User: What is the target, and where does the binder sit?

Reply: It is a four-helix bundle copper-binding protein from Bacteroidota. The binder, an antibody Fv, lies across a helical face and an adjoining loop.

User: Here is the target: MNQTHQHDNSQNKDLLSILAQCADECDTCFDACLDNERTDALTKAIRLCRDCAKICRVTASFVASNSEVAKQVVSLCADICKKCAEVCSQDTDIEKETMHCAKICRDCEEACRSYK

And the starting design: VH: QVQLQQSDAELVKPGASVKISCKASGYTKTYYFMHWVKQKPEQGLEWIGYIILGSGWTKYNEKFKGKATLTADKSSSTAYMQLNSLTSEDSAVYFCKMDPVDYWGQGTTLTVSS VL: DIVMTQSQKFMSTSLGNRVSVTCKASQNVYNMLAWFQQKPGQSPKTLIYSASKRASGVPDRFTGSGSGTDFTLTINNVQSEDLAEYFCQQLNSSEDTFGGGTKLEIK

Modelled complex:
Amino acid sequence: MNQTHQHDNSQNKDLLSILAQCADECDTCFDACLDNERTDALTKAIRLCRDCAKICRVTASFVASNSEVAKQVVSLCADICKKCAEVCSQDTDIEKETMHCAKICRDCEEACRSYK
Amino acid sequence: QVQLQQSDAELVKPGASVKISCKASGYTKTYYFMHWVKQKPEQGLEWIGYIILGSGWTKYNEKFKGKATLTADKSSSTAYMQLNSLTSEDSAVYFCKMDPVDYWGQGTTLTVSS
Amino acid sequence: DIVMTQSQKFMSTSLGNRVSVTCKASQNVYNMLAWFQQKPGQSPKTLIYSASKRASGVPDRFTGSGSGTDFTLTINNVQSEDLAEYFCQQLNSSEDTFGGGTKLEIK
Repeated sequence: MNQTHQHDNSQNKDLLSILAQCADECDTCFDACLDNERTDALTKAIRLCRDCAKICRVTASFVASNSEVAKQVVSLCADICKKCAEVCSQDTDIEKETMHCAKICRDCEEACRSYK
Repeated sequence: QVQLQQSDAELVKPGASVKISCKASGYTKTYYFMHWVKQKPEQGLEWIGYIILGSGWTKYNEKFKGKATLTADKSSSTAYMQLNSLTSEDSAVYFCKMDPVDYWGQGTTLTVSS
Repeated sequence: DIVMTQSQKFMSTSLGNRVSVTCKASQNVYNMLAWFQQKPGQSPKTLIYSASKRASGVPDRFTGSGSGTDFTLTINNVQSEDLAEYFCQQLNSSEDTFGGGTKLEIK
């Protein structure tokens, strides 16, 4: 019987959900920044949103498969989400759209830090 | 010029449910956050949660989980908040607020009286 | 969750003076901080977003400063129409939270 797997699934579902939302929000922010008239001022945010979306999706795969290395991947994801949030929230010339990416990335970082 | 038009004031009995609407106009993008905020007389502002128009993703203040349900209709740019199991503590003015453009609705007064 | 503290509930001043409203976050919120004005009987109006950027149509006498945990809204050359409550809001965490508000009275 696989009862121990059932006890882990609800915690993983919450993390998998925020990882998916963070990836989608980061892609949305990436696209919005490219449409901005000040794209040159947003280069750092653009690159971090791209990276954050990638790591969130990869991390979801490791978590969903109960990988032996999921904890290490989740920790890296947390670090990247933190950096993305900081860049999206620090530049006063950034469009208002990046503030929402920062918000979701903070949520994702907190969720990743809680992973056991 | 973005405008957020909220539905009219409500007078309801305890135990009932109510659904408050917030319609956005004058904004051409279909992806934005709609926040809901509660203000009781003589008290500050409480954040209830947000819904993302576009994806339907929601986030709630823990205090309001089970009390409030946020939904949206993307085609009409209208967000909704349903409040359940109303008590006198739910009597307040409720605001919607759009991000990223930082516009506030005019408020909807809810009075719950026996 | 992140607690936003506005230690001064009331402030009183005279026309033309300079006042500073403070807001302290219980943890780092970067520049994810907004200031709102609510005049009696009205809905809130955004004054400052991203800690220091004025919203459209907000007079130059309103300035925001600070980052991290300590934030200040400064009102220079106070006018009679500035009679209002001012509150901050952090937008960094999953739960947005407001400061308790500061009511500005004009003698």

Reply: Numbering is sequential along each chain, without an antibody scheme. Binder residues are marked VH or VL, and unmarked residues are the target's. All structures and outcomes here are computed predictions, untested by experiment. Each trial builds on the baseline, the best design so far.

User: The first trial changes VH Y to H at position 31 and, in VL, L to E at position 91, N to E at position 92 and D to W at position 96. The original residues respectively hydrogen-bond to E25, rest on M99, graze R106 and form a salt bridge with K103. Is predicted binding weaker?

Reply: Yes, much weaker, so the start remains the baseline. No reliable pose emerges. Losing the salt bridge or placing charge against hydrophobic M99 could be responsible.

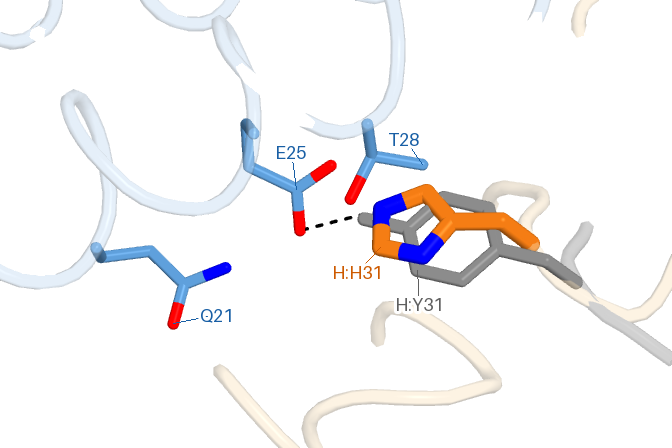
VH Y to H at position 31 beside Q21, E25 and T28, with the old side chain gray, the new orange and target residues blue. The close-ups each come from a single predicted structure, whose polar contacts are dashed; the discussion ignores those that don't recur across predictions.

User: Take VH F to T at position 33 and S to L at position 55. The phenylalanine lies against E25, H100 and I104, while the serine brushes Q21. I need something at least as good as the baseline. Does this qualify?

Reply: No, it is predicted to fall far short. Its placement is uncertain, so no contacts explain the loss.

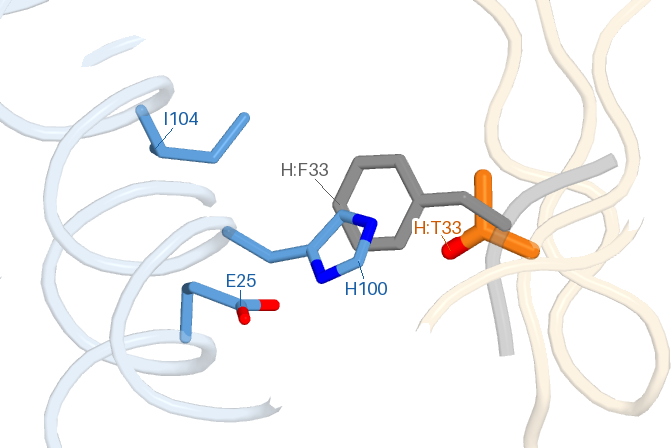
VH F to T at position 33, overlaid on the baseline pose near E25, H100 and I104.

User: Categorise the predicted effect of VL Y to I at position 49 with S to G at position 94. The framework tyrosine leans on K96, and the serine just reaches D107 and E110.

Reply: Affinity-reducing, as modelled, with no dependable pose. Isoleucine may support the lysine less well than a ring does, or glycine may loosen CDR-L3.

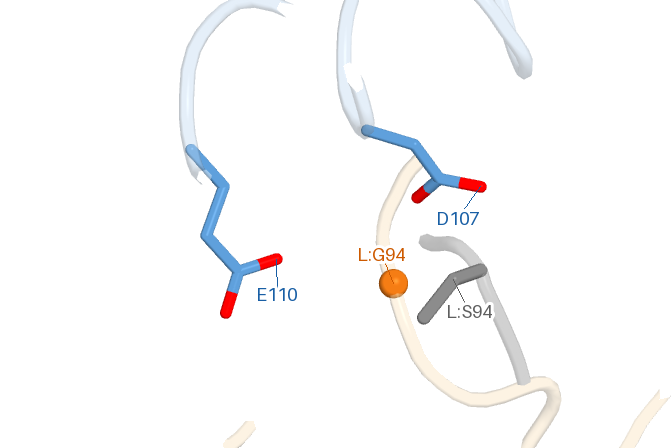
VL S to G at position 94, with D107 and E110.

User: VH Y50 rests on K103, VH I52 grazes Q21, VL S93 grazes K103, and VL D96 pairs with that lysine. Is binding expected to weaken with VH Y to F at position 50 and I to Q at position 52, plus VL S to A at position 93 and D to N at position 96?

Reply: Yes, predicted binding is far weaker, and the pose is unresolved. Three mutations surround K103, and one removes its charged partner, a plausible but unproven cause.

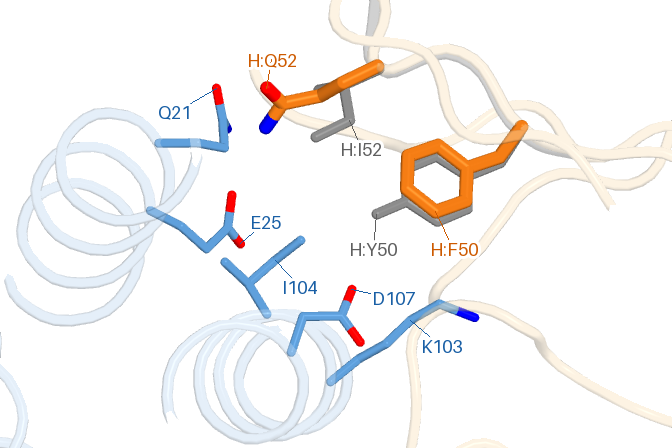
VH Y to F at position 50 and I to Q at position 52, overlaid on the baseline pose near Q21, K103 and D107.

User: Consider VH F to I at position 33 and P to G at position 100, with VL M to L at position 32 and S to G at position 52. The phenylalanine meets E25, H100 and I104, and the methionine S89, M99 and A102. The proline skims K96 and H100, the serine T92. Does this match the baseline?

Reply: No, the prediction puts it far below, without a trustworthy pose. Two new glycines might make the loops too flexible, though no mutation is isolated.

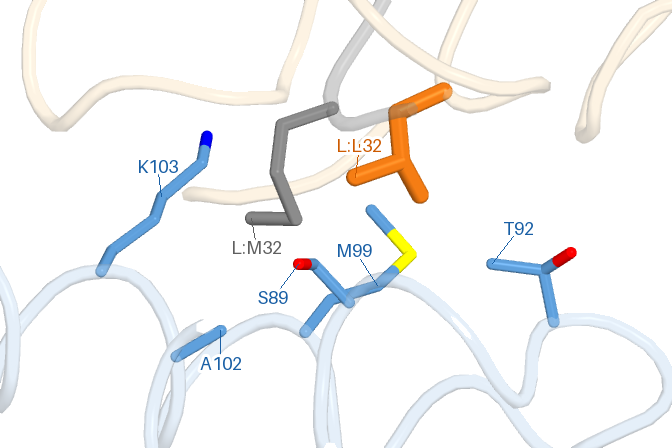
VL M to L at position 32, with S89, M99 and A102.

User: VH D99 sits against H100. How would you categorise VH D to R at position 99 alone?

Reply: Strongly affinity-reducing in the prediction. No clear pose results, but a long, positive side chain probably fits poorly near H100 and K103.

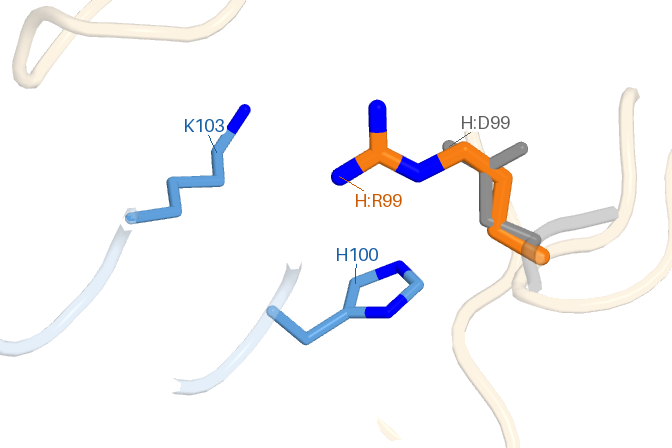
VH D to R at position 99, overlaid on the baseline pose near H100 and K103.

User: Try VH H to W at position 35 and D to Y at position 99, with VL K to S at position 53 and D to E at position 96. VH H35 brushes H100 and K103, VH D99 contacts H100, VL K53 skims T92, D93 and I94, and VL D96 pairs with K103. Is this a weaker predicted binder?

Reply: Yes, by a wide margin, and it cannot be placed reliably. The two large aromatics may crowd the area around H100. The start is still the baseline.

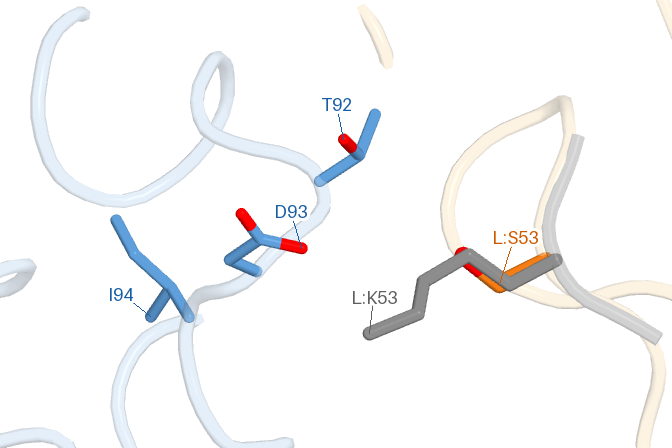
VL K to S at position 53, overlaid on the baseline pose near T92, D93 and I94.

User: VH F to D at position 33 replaces the ring lying against E25, H100 and I104. Does that clear the baseline's bar?

Reply: Yes, it is predicted to surpass it, and becomes the baseline. The aspartate touches H100 and hydrogen-bonds to it. Elsewhere, VH Y50 meets D107, VH K59 forms a salt bridge with E110 and VL Y30 reaches S89, while VH D99 leaves H100. A short hydrogen-bond acceptor seems to suit the histidine and let the interface resettle.

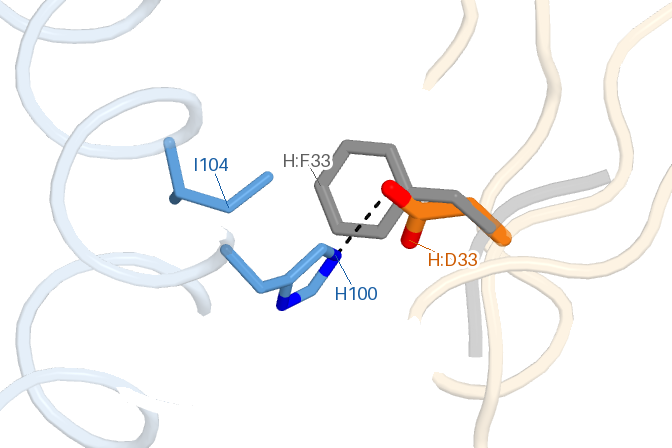
VH F to D at position 33 near H100 and I104, with the old binder overlaid on the new pose.

User: VL S50 lightly touches I94 and M99. Categorise VL S to E at position 50.

Reply: Sharply affinity-reducing, as computed, so it is dropped. The pose is uncertain, but glutamate may be too large here, or repelled by D93 and E95.

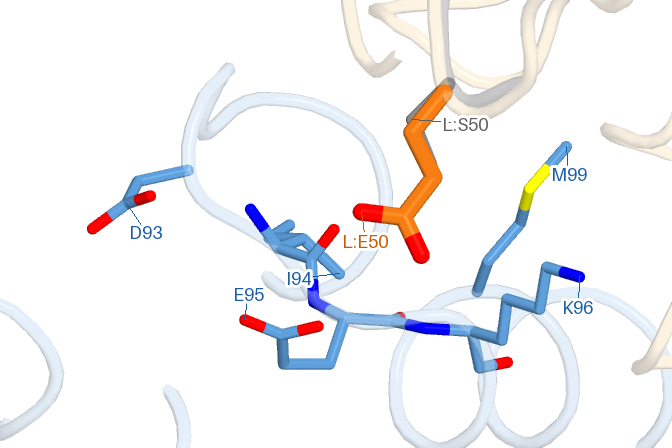
VL S to E at position 50, overlaid on the baseline pose near D93, I94, E95 and M99.

User: VH Y31 hydrogen-bonds to E25, and VH W57 now covers D14 and I18. Do VH Y to S at position 31 and W to Y at position 57 weaken predicted binding?

Reply: No, predicted binding is stronger, in fact, and both carry forward. VH S31 only grazes Q21, VH Y57 lies along D14, S17 and I18, and VH K59 gains contact with D107. The E25 bond appears dispensable, and tyrosine may fit this helix better, though either mutation could drive the gain.

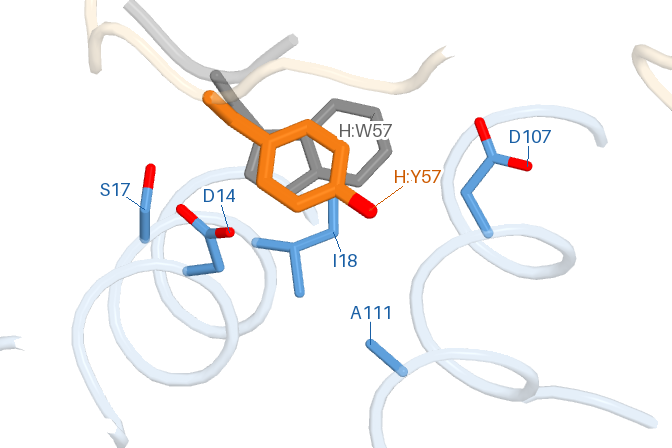
VH W to Y at position 57, with D14, S17 and I18.

User: With VH S31 grazing Q21 and VL L91 resting on M99, does VH S to D at position 31 plus VL L to K at position 91 meet the bar?

Reply: Yes, it roughly matches it in the prediction, but the baseline stays. VH D31 still grazes Q21, and VL K91 only skims M99 and K103. New hydrogen bonds from VL N31 and VL K53 to the backbone of T92 and D93, respectively, may offset the lost packing.

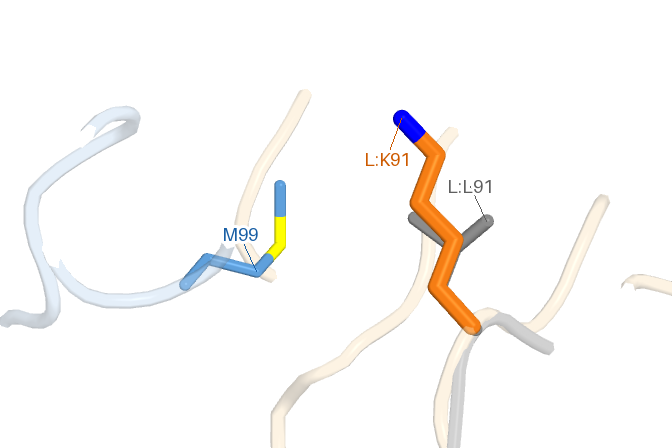
VL L to K at position 91, beside M99.

User: Categorise VH S to N at position 55 with VL S to T at position 94. The VH serine hardly reaches S17 and Q21, and the VL serine brushes D107.

Reply: Affinity-enhancing, as predicted, so both join the baseline. VH N55 settles against S17, while VL T94 contacts R106 and E110 and hydrogen-bonds to the latter. The VH S31 backbone bonds to Q21 and VH P100 meets E97, although VH K59 leaves D107. Slightly larger polar side chains probably close gaps that the serines leave open.

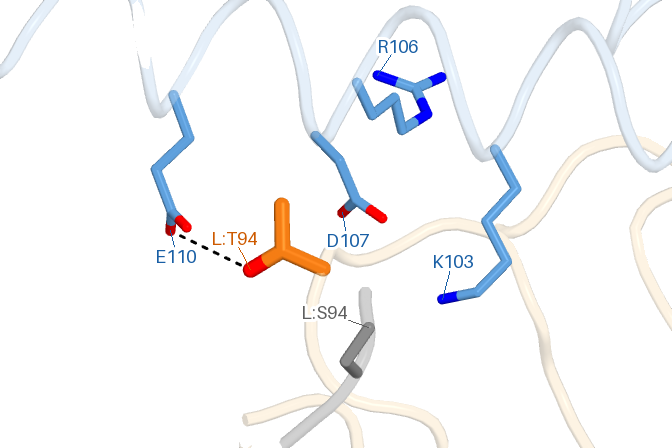
VL S to T at position 94, with R106, D107 and E110.

User: Take VH P to L at position 100 and, in VL, A to D at position 55, L to F at position 91 and N to Y at position 92. The proline touches E97 and H100, the alanine has no steady partner, the leucine rests on M99, and the asparagine hydrogen-bonds to R106 through backbone and side chain. Is modelled binding weaker?

Reply: No, modelled binding is stronger, and all four carry forward. VH L100 spans M99, H100 and K103, VL D55 forms a salt bridge with K96, and VL F91 stays on M99. VL Y92 lies against S89 and R106, keeping the backbone bond. VH V101 gains K96 and VL Y49 gains M99, while VH S31 loses its Q21 bond. Enclosing M99 and pairing K96 probably help, but the credit belongs to the set.

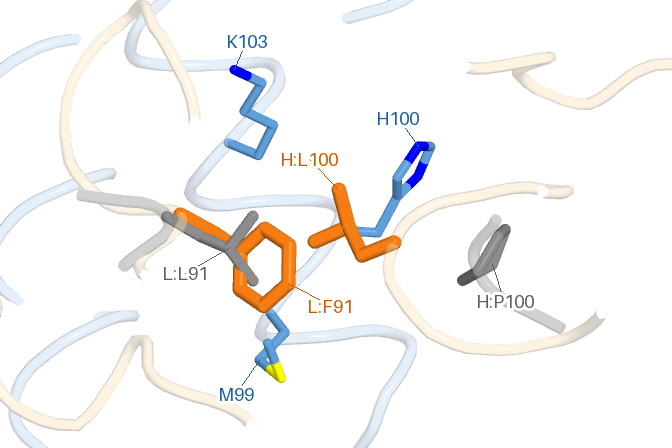
VH P to L at position 100 and VL L to F at position 91 near M99, H100 and K103, with the old binder overlaid on the new pose.

User: VL Y30 covers S89 and Q90, and VL M32 nestles among S89, M99, A102 and K103. Does VL Y to Q at position 30 with M to H at position 32 hold up against the baseline?

Reply: No, it is predicted to fall short. VL Q30 keeps only S89. VL H32 hydrogen-bonds to S89 and retains M99, but loses A102 and K103. VL N31 loses its bonds to the S89 and Q90 backbone, and M99 trades VL Y49 for VH V101. The more polar pair apparently fills this surface less well.

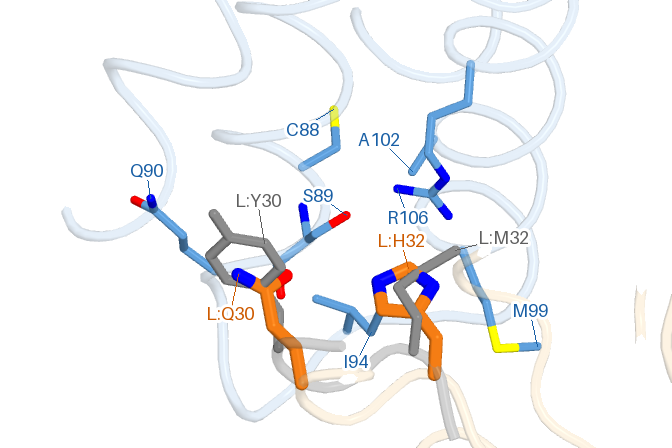
VL M to H at position 32 and Y to Q at position 30, with S89, Q90, M99 and A102.

User: Categorise VH D to Y at position 33, Y to L at position 50 and L to I at position 100, with VL S to P at position 50. VH D33 hydrogen-bonds to H100, VH Y50 to D107 and VL S50 to the I94 backbone, while VH L100 spans M99, H100 and K103.

Reply: Affinity-reducing, by prediction, so none is kept. VH Y33 touches K103 and I104 and bonds to D107, which VH L50 scarcely reaches. VH I100 loses K103, and VL P50 rests on M99 without the I94 bond. Other contacts with Q90, E95 and K96 disappear. New bonds to Q21 and E25 seemingly cannot repay the losses at H100 and the loop.

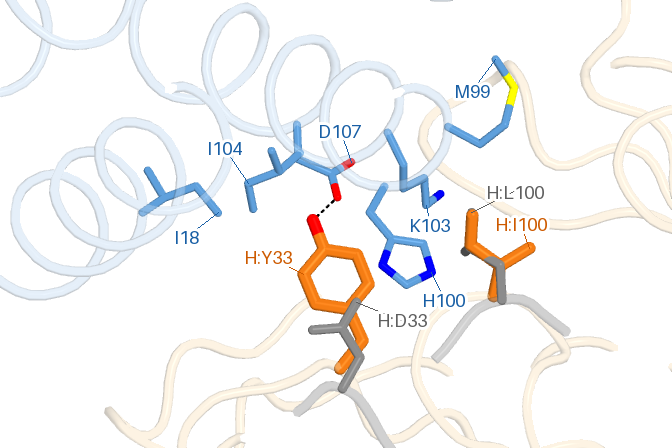
VH D to Y at position 33 and L to I at position 100, with M99, H100, K103, I104 and D107.

User: VL Y30 lies over S89 and Q90, and VL D96 pairs with K103. Do VL Y to R at position 30 and D to Y at position 96 weaken expected binding?

Reply: Yes, expected binding is weaker, and the baseline stands. VL R30 pairs with E86 and keeps S89. VL Y96 touches K103 and hydrogen-bonds to D107, while K103 turns to VH D33 and VH Y50. However, VL Y92 loses S89 and VL T94 loses E110, suggesting that CDR-L3 is displaced.

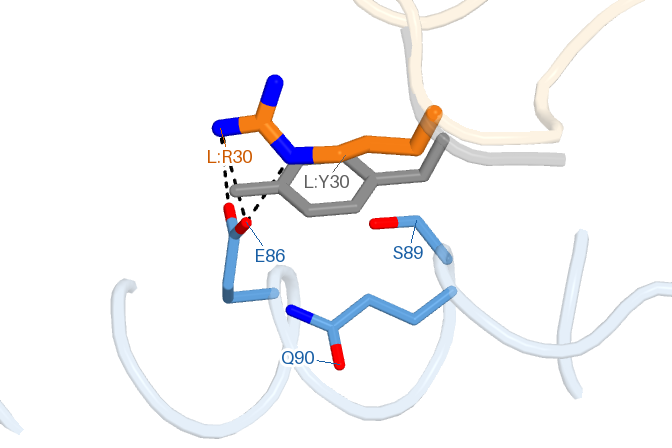
VL Y to R at position 30, with E86, S89 and Q90.

User: Which design is best overall?

Reply: The design from trial 13, predicted to be far better than the start. It carries VH S31, D33, N55, Y57 and L100, and VL D55, F91, Y92 and T94.

Its sequence is: VH: QVQLQQSDAELVKPGASVKISCKASGYTKTSYDMHWVKQKPEQGLEWIGYIILGNGYTKYNEKFKGKATLTADKSSSTAYMQLNSLTSEDSAVYFCKMDLVDYWGQGTTLTVSS VL: DIVMTQSQKFMSTSLGNRVSVTCKASQNVYNMLAWFQQKPGQSPKTLIYSASKRDSGVPDRFTGSGSGTDFTLTINNVQSEDLAEYFCQQFYSTEDTFGGGTKLEIK

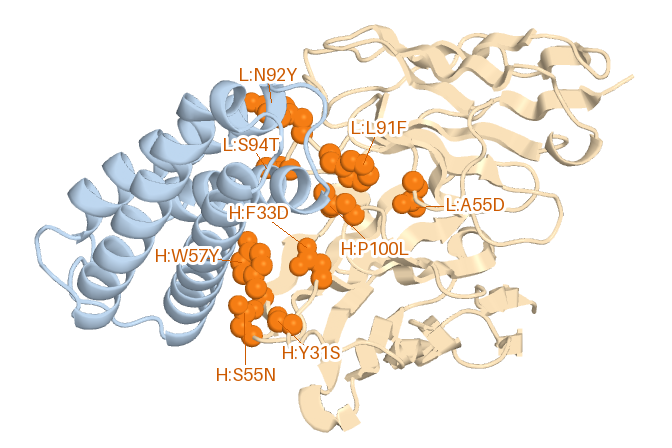
The final complex, with the target pale blue, the binder pale orange and side chains that differ from the start as orange spheres.

User: What does this target want from a binder?

Reply: The predictions favor hydrophobic side chains around M99, supplied by VH L100 and VL M32, Y49 and F91, beside a short acceptor for H100. That acceptor, VH D33, is the only improvement isolated by a single mutation.

Around this centre they favor complementary charges: VL D96 for K103, VL D55 for K96, VL K53 for D93 and E95, and VH K59 for E110. Tyrosines at VH 57, VL 30 and VL 92 cover helical surfaces, while VH Y50 and VL T94 offer hydroxyls to D107 and E110. Small polar residues, VL N31 and VL S50, hold the backbone in and beside the loop.

The predictions most clearly disfavor arginine at VH 99 and glutamate at VL 50. Every variant replacing VL D96, VL M32 or VH Y50 also fares worse, though always alongside other mutations, so keeping those is the cautious choice.